# Side-chain replacements in a minibinder for the AbiEi antitoxin

A protein surface that mixes aromatic rings, aliphatic side chains and charges poses a problem of balance. A binder has to cover the greasy patches without crowding them, while offering partners to any polar groups it takes away from water. The site considered here was such a surface, on a bacterial transcriptional regulator, the AbiEi antitoxin of a type IV toxin-antitoxin system.

Target sequence: MKRQQLIQKLEILGKDVFSIKDLKKLFPEETHLKIPVKRMLDAGVLIQITRGIYTLKREKLDIEKVATQLYYPSYISFESALSKYGIINQGLYGLTLATTRHTKKMTFADVECEYSKLQEALFFGFDLINGTYLAQPEKAFLDQIYLMTLGKRIGNTSEWYLSDLDKEKLAEYLPFYNASVRKKVSELGF

Starting minibinder, 93 residues: HEDLSKYTTEELWKKYYRAFNGIRWGNKDEEDVERLIRYAKELKKRSGGSKELQEALQEFIDLLKIVINIPATEEDLMKIQRAHFKVFKAKFR

Structure prediction before any mutation:
């Protein structure tokens, strides 16, 4: 496996984060993939993000794309999604994501990624955009309210910009959340 | 090959959700998609009281069969997500 062959194959697939298993699929005739991987790590061509997971070292990493691939399955939600949509006007220190796996914090490229667990039945309402899984505005709003009702997240809803939320989409998603979320959303005028 | 007859319908729904959410569609393993299809087919057989659920599951299965052997586009993934949500809505009602 040569550096340029790896780069070309990853670019064709749009894949920024990969394992040894992924490399075996890309280079099926290679018998000793750990050797060139170690050489690329030592040379600073690759970065190890976590055990068994690598990315190419680049001047500008797409942190959002990498984060949704790093701890899979996940999508960007909560404060990060709310800020992206202009629902909150808040400076963000890191990136916030929903996952069906255990709640976990990871740091890479000096960005803290906070993955918060949602039940499998709440894992919907996100789109795939250029390799990044991002909650729709209505879903990010409901995910945030949900974790606030559980005491796991904080927010002052009186300061939020909610006028652009699609009420029909909210009504479609709301029944899957608990009674506390439905009550809070009703109090906010939906 | 997993024996699905030993699972309750609720156990099978949990397996369905986990199988669906665990697939990396940009680099999918056909075996994982085949397993998801098997779960969806069995759930369809058990859905005798809901035509909406039967139709949603069939639509979902048909989409999976189209994409199983080819690279899925972002448009294909959005169609799959929408079909999955239709199944989920029909199951919940």
């Amino acid at each position: 496996m040569k550096r340029q062959q790896l780069i070309q194959k990853l670019e064709i697939l749009g894949k920024d984060v990969f394992s040894i298993k992924d490399l075996k699929k890309l280079f099926p005739e290679e018998t000793h993939l750990k050797i060139p991987v170690k050489r690329m790590l030592d040379a600073g061509v690759l970065i190890q993000i976590t055990r068994g997971i690598y990315t190419l070292k680049r001047e500008k990493l797409d942190i959002e794309k990498v984060a949704t691939q790093l701890y899979y399955p996940s999508y960007i939600s909560f404060e990060s999604a709310l800020s992206k949509y202009g629902i909150i006007n808040q400076g963000l220190y890191g990136l916030t994501l929903a996952t069906t796996r255990h709640t976990k914090k990871m740091t890479f490229a000096d960005v803290e990624c906070e993955y918060s667990k949602l039940q499998e039945a709440l894992f919907f309402g996100f789109d795939l955009i250029n390799g990044t899984y991002l909650a729709q505005p209505e879903k990010a709003f409901l995910d945030q309210i949900y974790l606030m009702t559980l005491g796991k997240r904080i927010g002052n809803t009186s300061e939020w910009y909610l006028s652009d939320l699609d009420k029909e989409k909210l009504a479609e998603y709301l029944p899957f959340y608990n009674a506390s979320v439905r009550k809070k959303v009703s109090e906010l005028g939906f | 090959h997993e024996d699905l007859s030993k699972y309750t319908t609720e156990e099978l729904w949990k397996k369905y959700y986990r199988a669906f959410n665990g697939i990396r569609w940009g680099n999918k393993d056909e075996e994982d998609v085949e397993r998801l299809i098997r779960y969806a087919k069995e759930l369809k057989k058990r859905s005798g009281g809901s035509k909406e659920l039967q139709e949603a599951l069939q639509e979902f299965i048909d989409l999976l069969k189209i994409v199983i052997n080819i690279p899925a586009t972002e448009e294909d993934l959005m169609k799959i997500q929408r079909a999955h949500f239709k199944v989920f809505k029909a199951k919940f009602r």

All structures and binding effects described here were predicted by computation, and none was measured.

The starting binder met the target through its first helix, the loop after it, and its fourth helix. Each variant was made from, and compared with, the best design up to that point, called the parent. Target residues are labelled as such, and all others belong to the binder.

(1) Arg18His + Lys89Leu altered both contacting helices. Arg18 had only grazed target Glu120, whereas Lys89 had lain against target Glu172 and Phe176 and formed a salt bridge with the glutamate. The calculation disfavored the variant, and the starting design remained the parent. No reliable binding arrangement emerged. Leucine cannot form a salt bridge, which was a plausible cost, although the histidine may also have contributed.

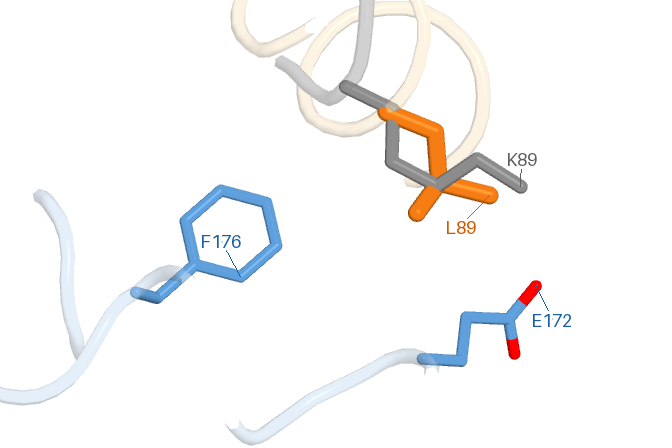
Lys89Leu is shown beside target Glu172 and Phe176, with the old side chain in gray, the new one in orange and target residues in blue. The close-ups each come from a single predicted structure, whose polar contacts are dashed; the discussion ignores those that don't recur across predictions.

(2) In Asn21Met + Leu77Lys, the first-helix asparagine had hydrogen-bonded to target Glu120 and touched target Phe123, and the fourth-helix leucine had rested on target Leu128. This pair was strongly disfavored. The binder could not be placed with confidence, but chemistry suggested two penalties: methionine lacks the amide that made the hydrogen bond, and lysine brings a charge to a hydrophobic contact.

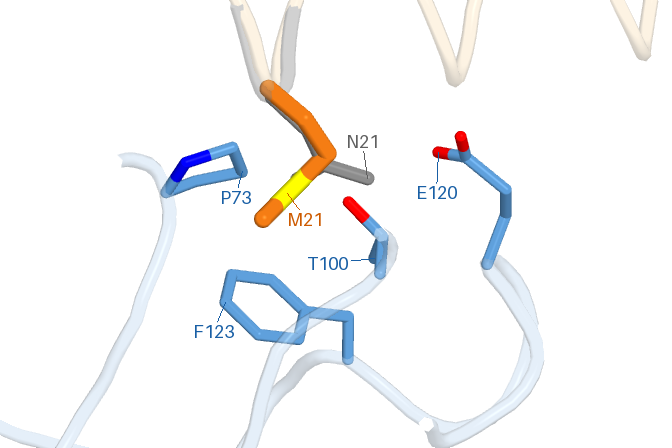
Asn21Met is shown near target Pro73, Thr100, Glu120 and Phe123, with the variant laid onto the parent's pose.

(3) Arg24Pro + Leu77Lys combined the same replacement beside target Leu128 with one in the loop, where Arg24 had contacted target Tyr72 and hydrogen-bonded to the backbone of target Gln69, close to the like charge of target Lys15. The calculation strongly disfavored this variant too, and gave no dependable pose. The shared Lys77 was an obvious suspect, yet proline could have done its own harm by removing a hydrogen bond and restricting the loop.

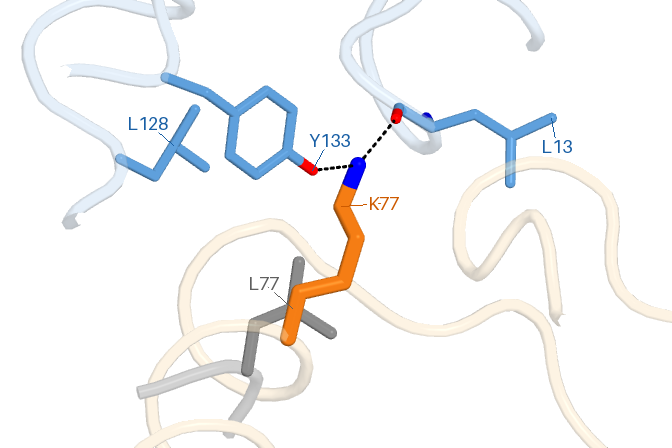
Leu77Lys is shown with target Leu13, Leu128 and Tyr133.

(4) Pro71Lys + Phe88Ala replaced a loop proline that had no steady target contact and a fourth-helix ring that had lain against target Ala121, Phe124 and Phe176. Strongly favored by the calculation, this variant became the parent. Ala88 touched only target Phe176, and Lys71 brushed target Ile12. Elsewhere, Tyr17 reached target Ala121 and Asn21 gained a hydrogen bond to the backbone of target Glu120, while Asn27 lost one to target Asp22. Removing the bulky ring may have let the first helix settle closer, though neither replacement was tested alone.

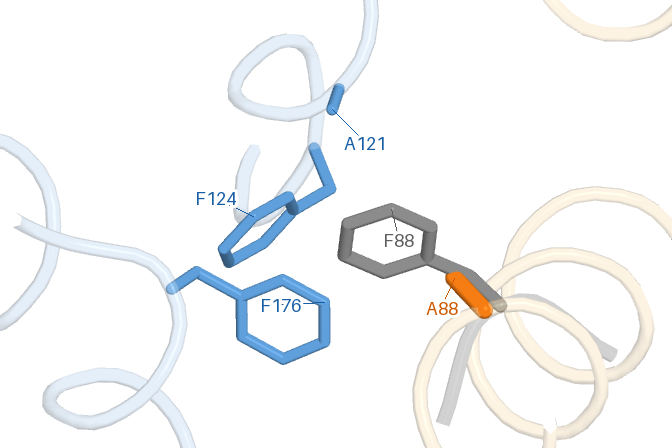
Phe88Ala is shown facing target Ala121, Phe124 and Phe176.

(5) Leu77Lys + Ala88Phe changed the residues touching target Leu128 and Phe176, respectively. The variant was strongly disfavored. The binder adopted a different pose, with Phe88 against target Pro73, Phe123, Phe126 and Tyr133, and Lys77 just reaching target Glu172 and Phe176. The charge, the restored bulk or both probably made the parent's arrangement harder to maintain. A ring with many neighbors was thus no guarantee of better predicted binding.

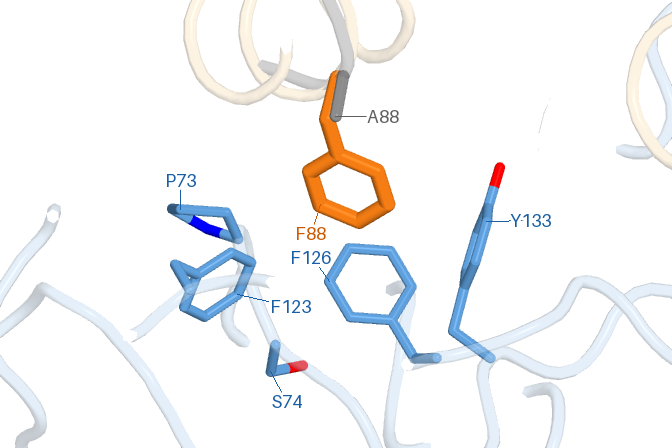
Ala88Phe is shown among target Pro73, Phe123, Phe126 and Tyr133, with the parent laid onto the variant's pose.

(6) Leu77Met + Lys89Arg kept the chemical class of both the leucine on target Leu128 and the lysine on target Glu172 and Phe176. The calculation disfavored the pair. Met77 left target Leu128 and only skimmed target Tyr133, while Arg89 kept the salt bridge but lost the lysine's packing. Contacts gained elsewhere, including a salt bridge from Arg18 to target Glu120, did not compensate. Side-chain shape apparently mattered at one or both positions.

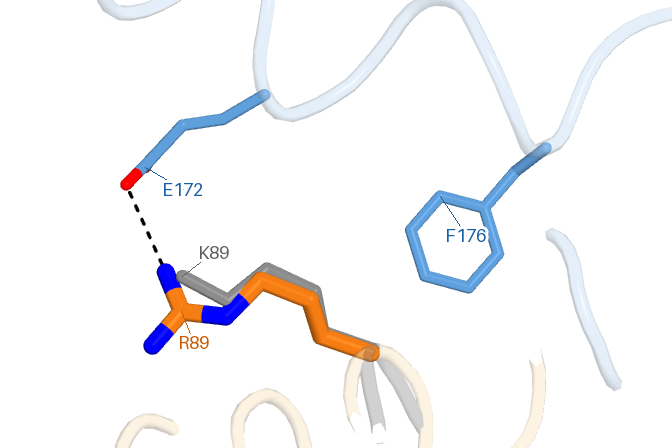
Lys89Arg is shown next to target Glu172 and Phe176.

(7) Asn21Phe + Arg24Pro replaced two polar residues. Asn21 had hydrogen-bonded to the side chain and backbone of target Glu120, and Arg24 to the backbone of target Gln69. The result was strongly disfavored. Phe21 lay against target Pro73, Phe123 and Phe126, and Pro24 still touched target Tyr72, but those hydrogen bonds were gone. Nonpolar contact seemed a poor substitute for them, perhaps because they helped to position the helix and loop.

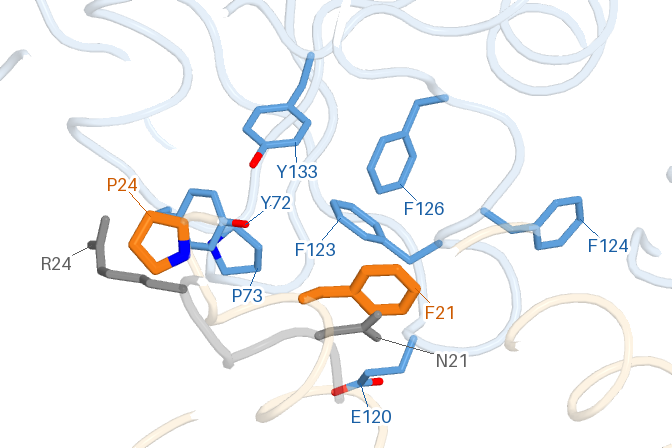
Asn21Phe + Arg24Pro is shown with target residues including Tyr72, Pro73, Glu120, Phe123 and Phe126.

(8) Phe92Leu was a single replacement near the end of the fourth helix, where the ring had met target Pro175 and Phe176. The calculation favored it, and it was carried forward. Leu92 kept both partners, although Arg24 lost its hydrogen bond to target Gln69. Here the gain could be assigned to one replacement. The contacts did not reveal why, but a smaller hydrophobic side chain may have fitted more easily.

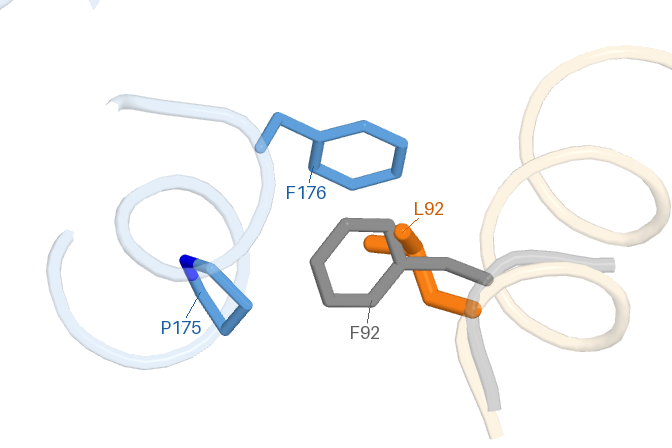
Phe92Leu is shown against target Pro175 and Phe176.

(9) Gly26Lys + Met78Asn changed a loop glycine with no steady partner and a fourth-helix methionine that had covered target Asp127 and Leu128. The calculation was essentially indifferent, so the parent was kept. Lys26 lightly touched target Leu13, Gly14 and Leu128. Asn78 stayed against target Asp127 and hydrogen-bonded to the backbone of target Leu128, possibly an even trade for the lost packing.

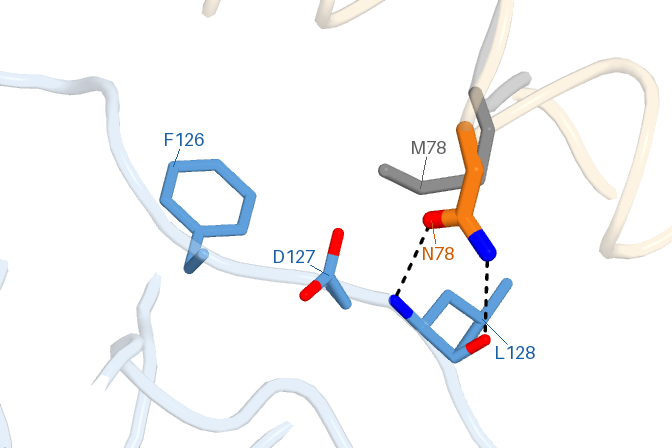
Met78Asn is shown alongside target Phe126, Asp127 and Leu128.

(10) Gly26Lys + Leu77Val paired the same loop replacement with a shortening of the side chain on target Leu128. This variant was favored and became the parent. Val77 preserved that contact, and Lys26 again made only glancing ones. Arg24 regained its hydrogen bond to target Gln69, while Asn27 bonded to the backbone of target Leu13 and leaned on target Lys15. Since Lys26 had brought no net gain in variant 9, the compact valine may have helped the loop settle, but the differing companion replacements left the credit uncertain.

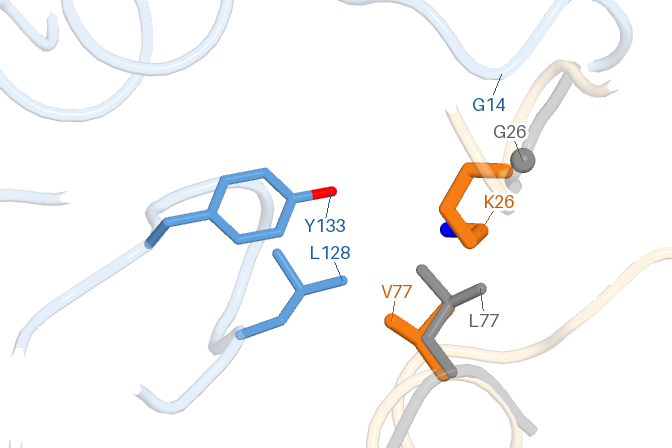
Gly26Lys + Leu77Val is shown with target Gly14, Leu128 and Tyr133.

(11) Tyr17Ser + Asn21Asp altered the first helix. Tyr17 had rested on target Glu120 and Ala121, and Asn21 had touched target Thr100 and Phe123 while hydrogen-bonding to target Glu120. The calculation strongly disfavored the variant. The binder moved to another pose, with Ser17 grazing target Gly91 and Asp21 grazing target Asn89, Gln90 and Gly91. Aspartate lacks the amide donor and would be expected to repel the glutamate, and losing the tyrosine ring may have added to the cost.

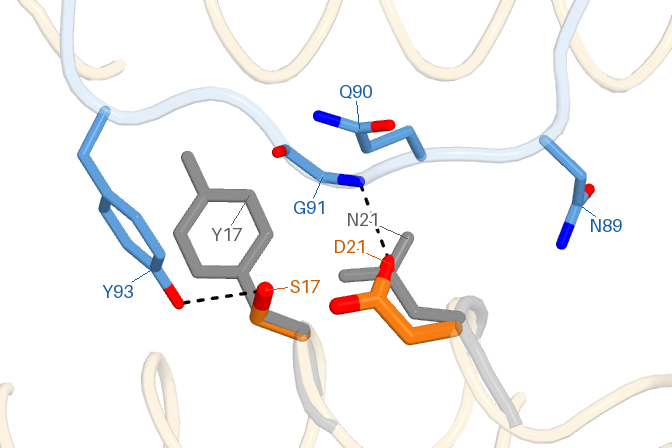
Tyr17Ser + Asn21Asp is shown near target Asn89, Gln90, Gly91 and Tyr93, with the parent laid onto the variant's pose.

(12) In Met78His + Leu92Ala, the methionine had contacted target Asp127 and Leu128, and the leucine target Pro175 and Phe176. The variant was neither favored nor disfavored, and the parent stayed. His78 hydrogen-bonded to the backbone of target Leu128, and Ala92 scarcely reached target Phe176. Lys26 gained contact with target Leu128 as Gln81 lost target Phe126. Either the gains offset the losses, or close packing at position 92 mattered little.

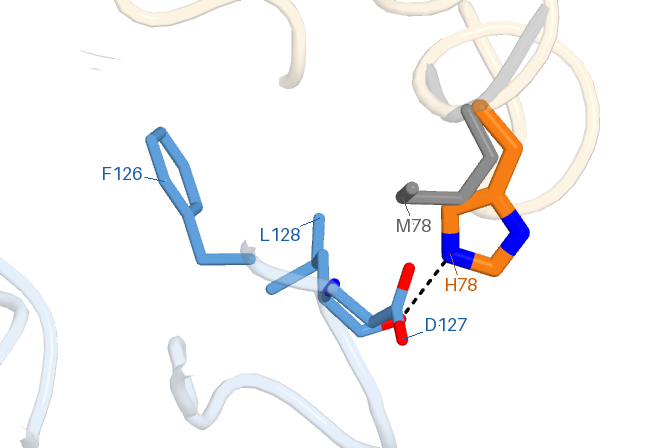
Met78His is shown beside target Phe126, Asp127 and Leu128.

(13) Arg24Val + Lys89Ile exchanged two positive residues for branched hydrophobic ones. Arg24 had engaged target Lys15, Tyr72 and the Gln69 backbone, and Lys89 had engaged target Glu172 and Phe176. The pair was disfavored by the calculation. Val24 kept only target Tyr72, Ile89 kept only target Phe176, and Asn27 lost its contacts with target Leu13 and Lys15. The missing polar interactions probably outweighed any relief from removing a like charge near target Lys15.

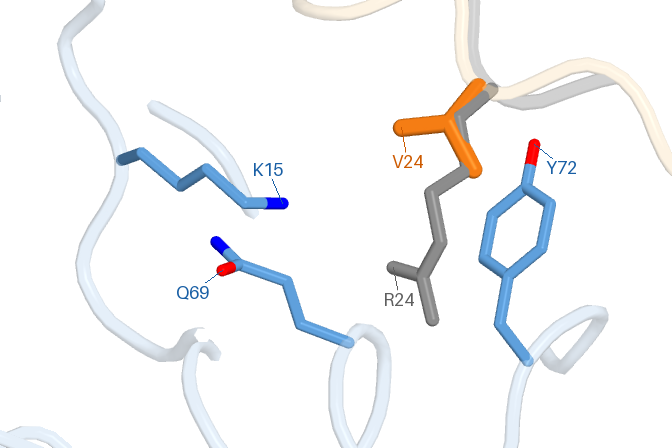
Arg24Val is shown with target Lys15, Gln69 and Tyr72.

(14) Asn27Ala + Met78His replaced the loop asparagine that had met target Leu13 and Lys15, and the methionine on target Asp127 and Leu128. The calculation rated the variant about level with the parent, which was retained. Ala27 sat against target Gly14 and Lys15, and His78 again bonded to the backbone of target Leu128. Lys26 gained packing, while Tyr17, Glu74 and Gln81 each lost some. The Asn27 hydrogen bond appeared dispensable, at least in this combination.

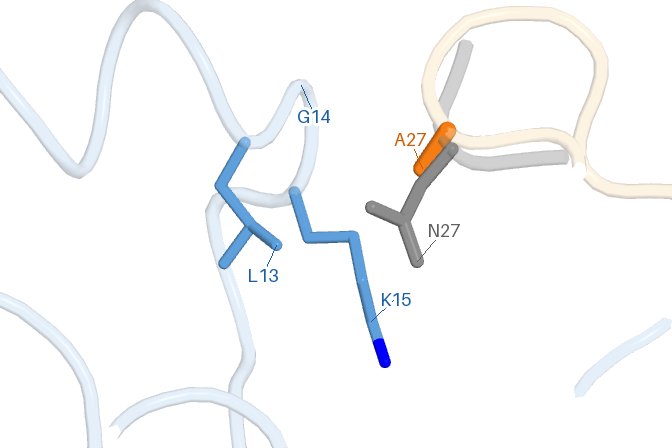
Asn27Ala is shown next to target Leu13, Gly14 and Lys15.

(15) Arg24Lys + Phe85Trp changed the arginine at target Lys15, Gln69 and Tyr72, and enlarged a fourth-helix ring nestled among target Phe124, Glu172, Tyr173 and Phe176. The calculation disfavored it. Trp85 kept the same neighbors, but Lys24 held only target Tyr72. Asn27 again lost its contacts, and Lys89 no longer lay against target Glu172. As in variant 13, removing the arginine seemed to loosen the loop, here even with the charge preserved, though the larger ring may also have displaced Lys89.

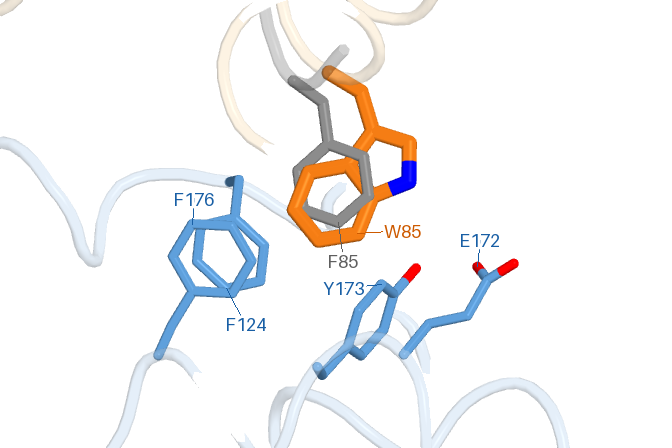
Phe85Trp is shown among target Phe124, Glu172, Tyr173 and Phe176.

The best design overall was variant 10, which the calculation strongly favored over the start. It carried Gly26Lys + Pro71Lys + Leu77Val + Phe88Ala + Phe92Leu, and its interface was predicted with confidence.

Final sequence: HEDLSKYTTEELWKKYYRAFNGIRWKNKDEEDVERLIRYAKELKKRSGGSKELQEALQEFIDLLKIVINIKATEEDVMKIQRAHFKVAKAKLR

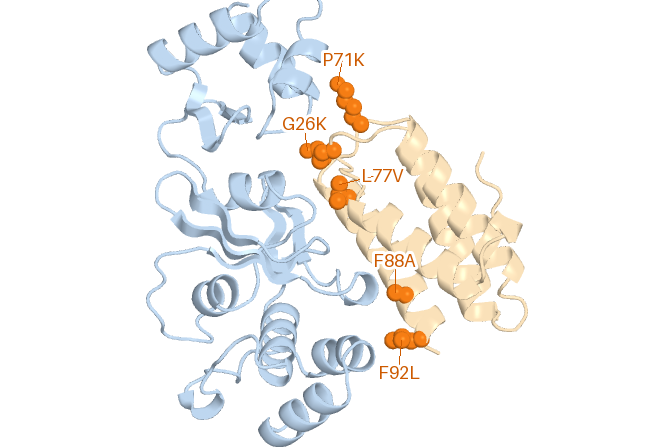
The whole final complex is shown with the target in pale blue, the binder in pale orange and the side chains that differ from the start as orange spheres.

Against this target, the predictions favored well-placed hydrogen bonds from the first helix and loop. The preferred residues were an asparagine at position 21 for target Glu120, with Tyr17 packed alongside, and an arginine at 24 for target Tyr72 and the Gln69 backbone. Ile23 hydrogen-bonded through its backbone to target Tyr72, and Glu74 to the backbone of target Asn130 and Gly131, but neither was varied.

Along the fourth helix, the predictions favored modestly sized hydrophobic side chains: valine at 77 on target Leu128, and alanine at 88 and leucine at 92 on target Phe176. These accompanied Phe85 in the target's aromatic cluster and Lys89, which supplied both packing and a salt bridge to target Glu172. Positions 27 and 78 appeared more tolerant. The changes to avoid were lysine or methionine at 77, larger rings at 85, phenylalanine at 88 or 92, and loss of Asn21, Arg24 or Lys89. Only the preference for leucine over phenylalanine at 92 rested on an isolated replacement, and the others were inferred from pairs.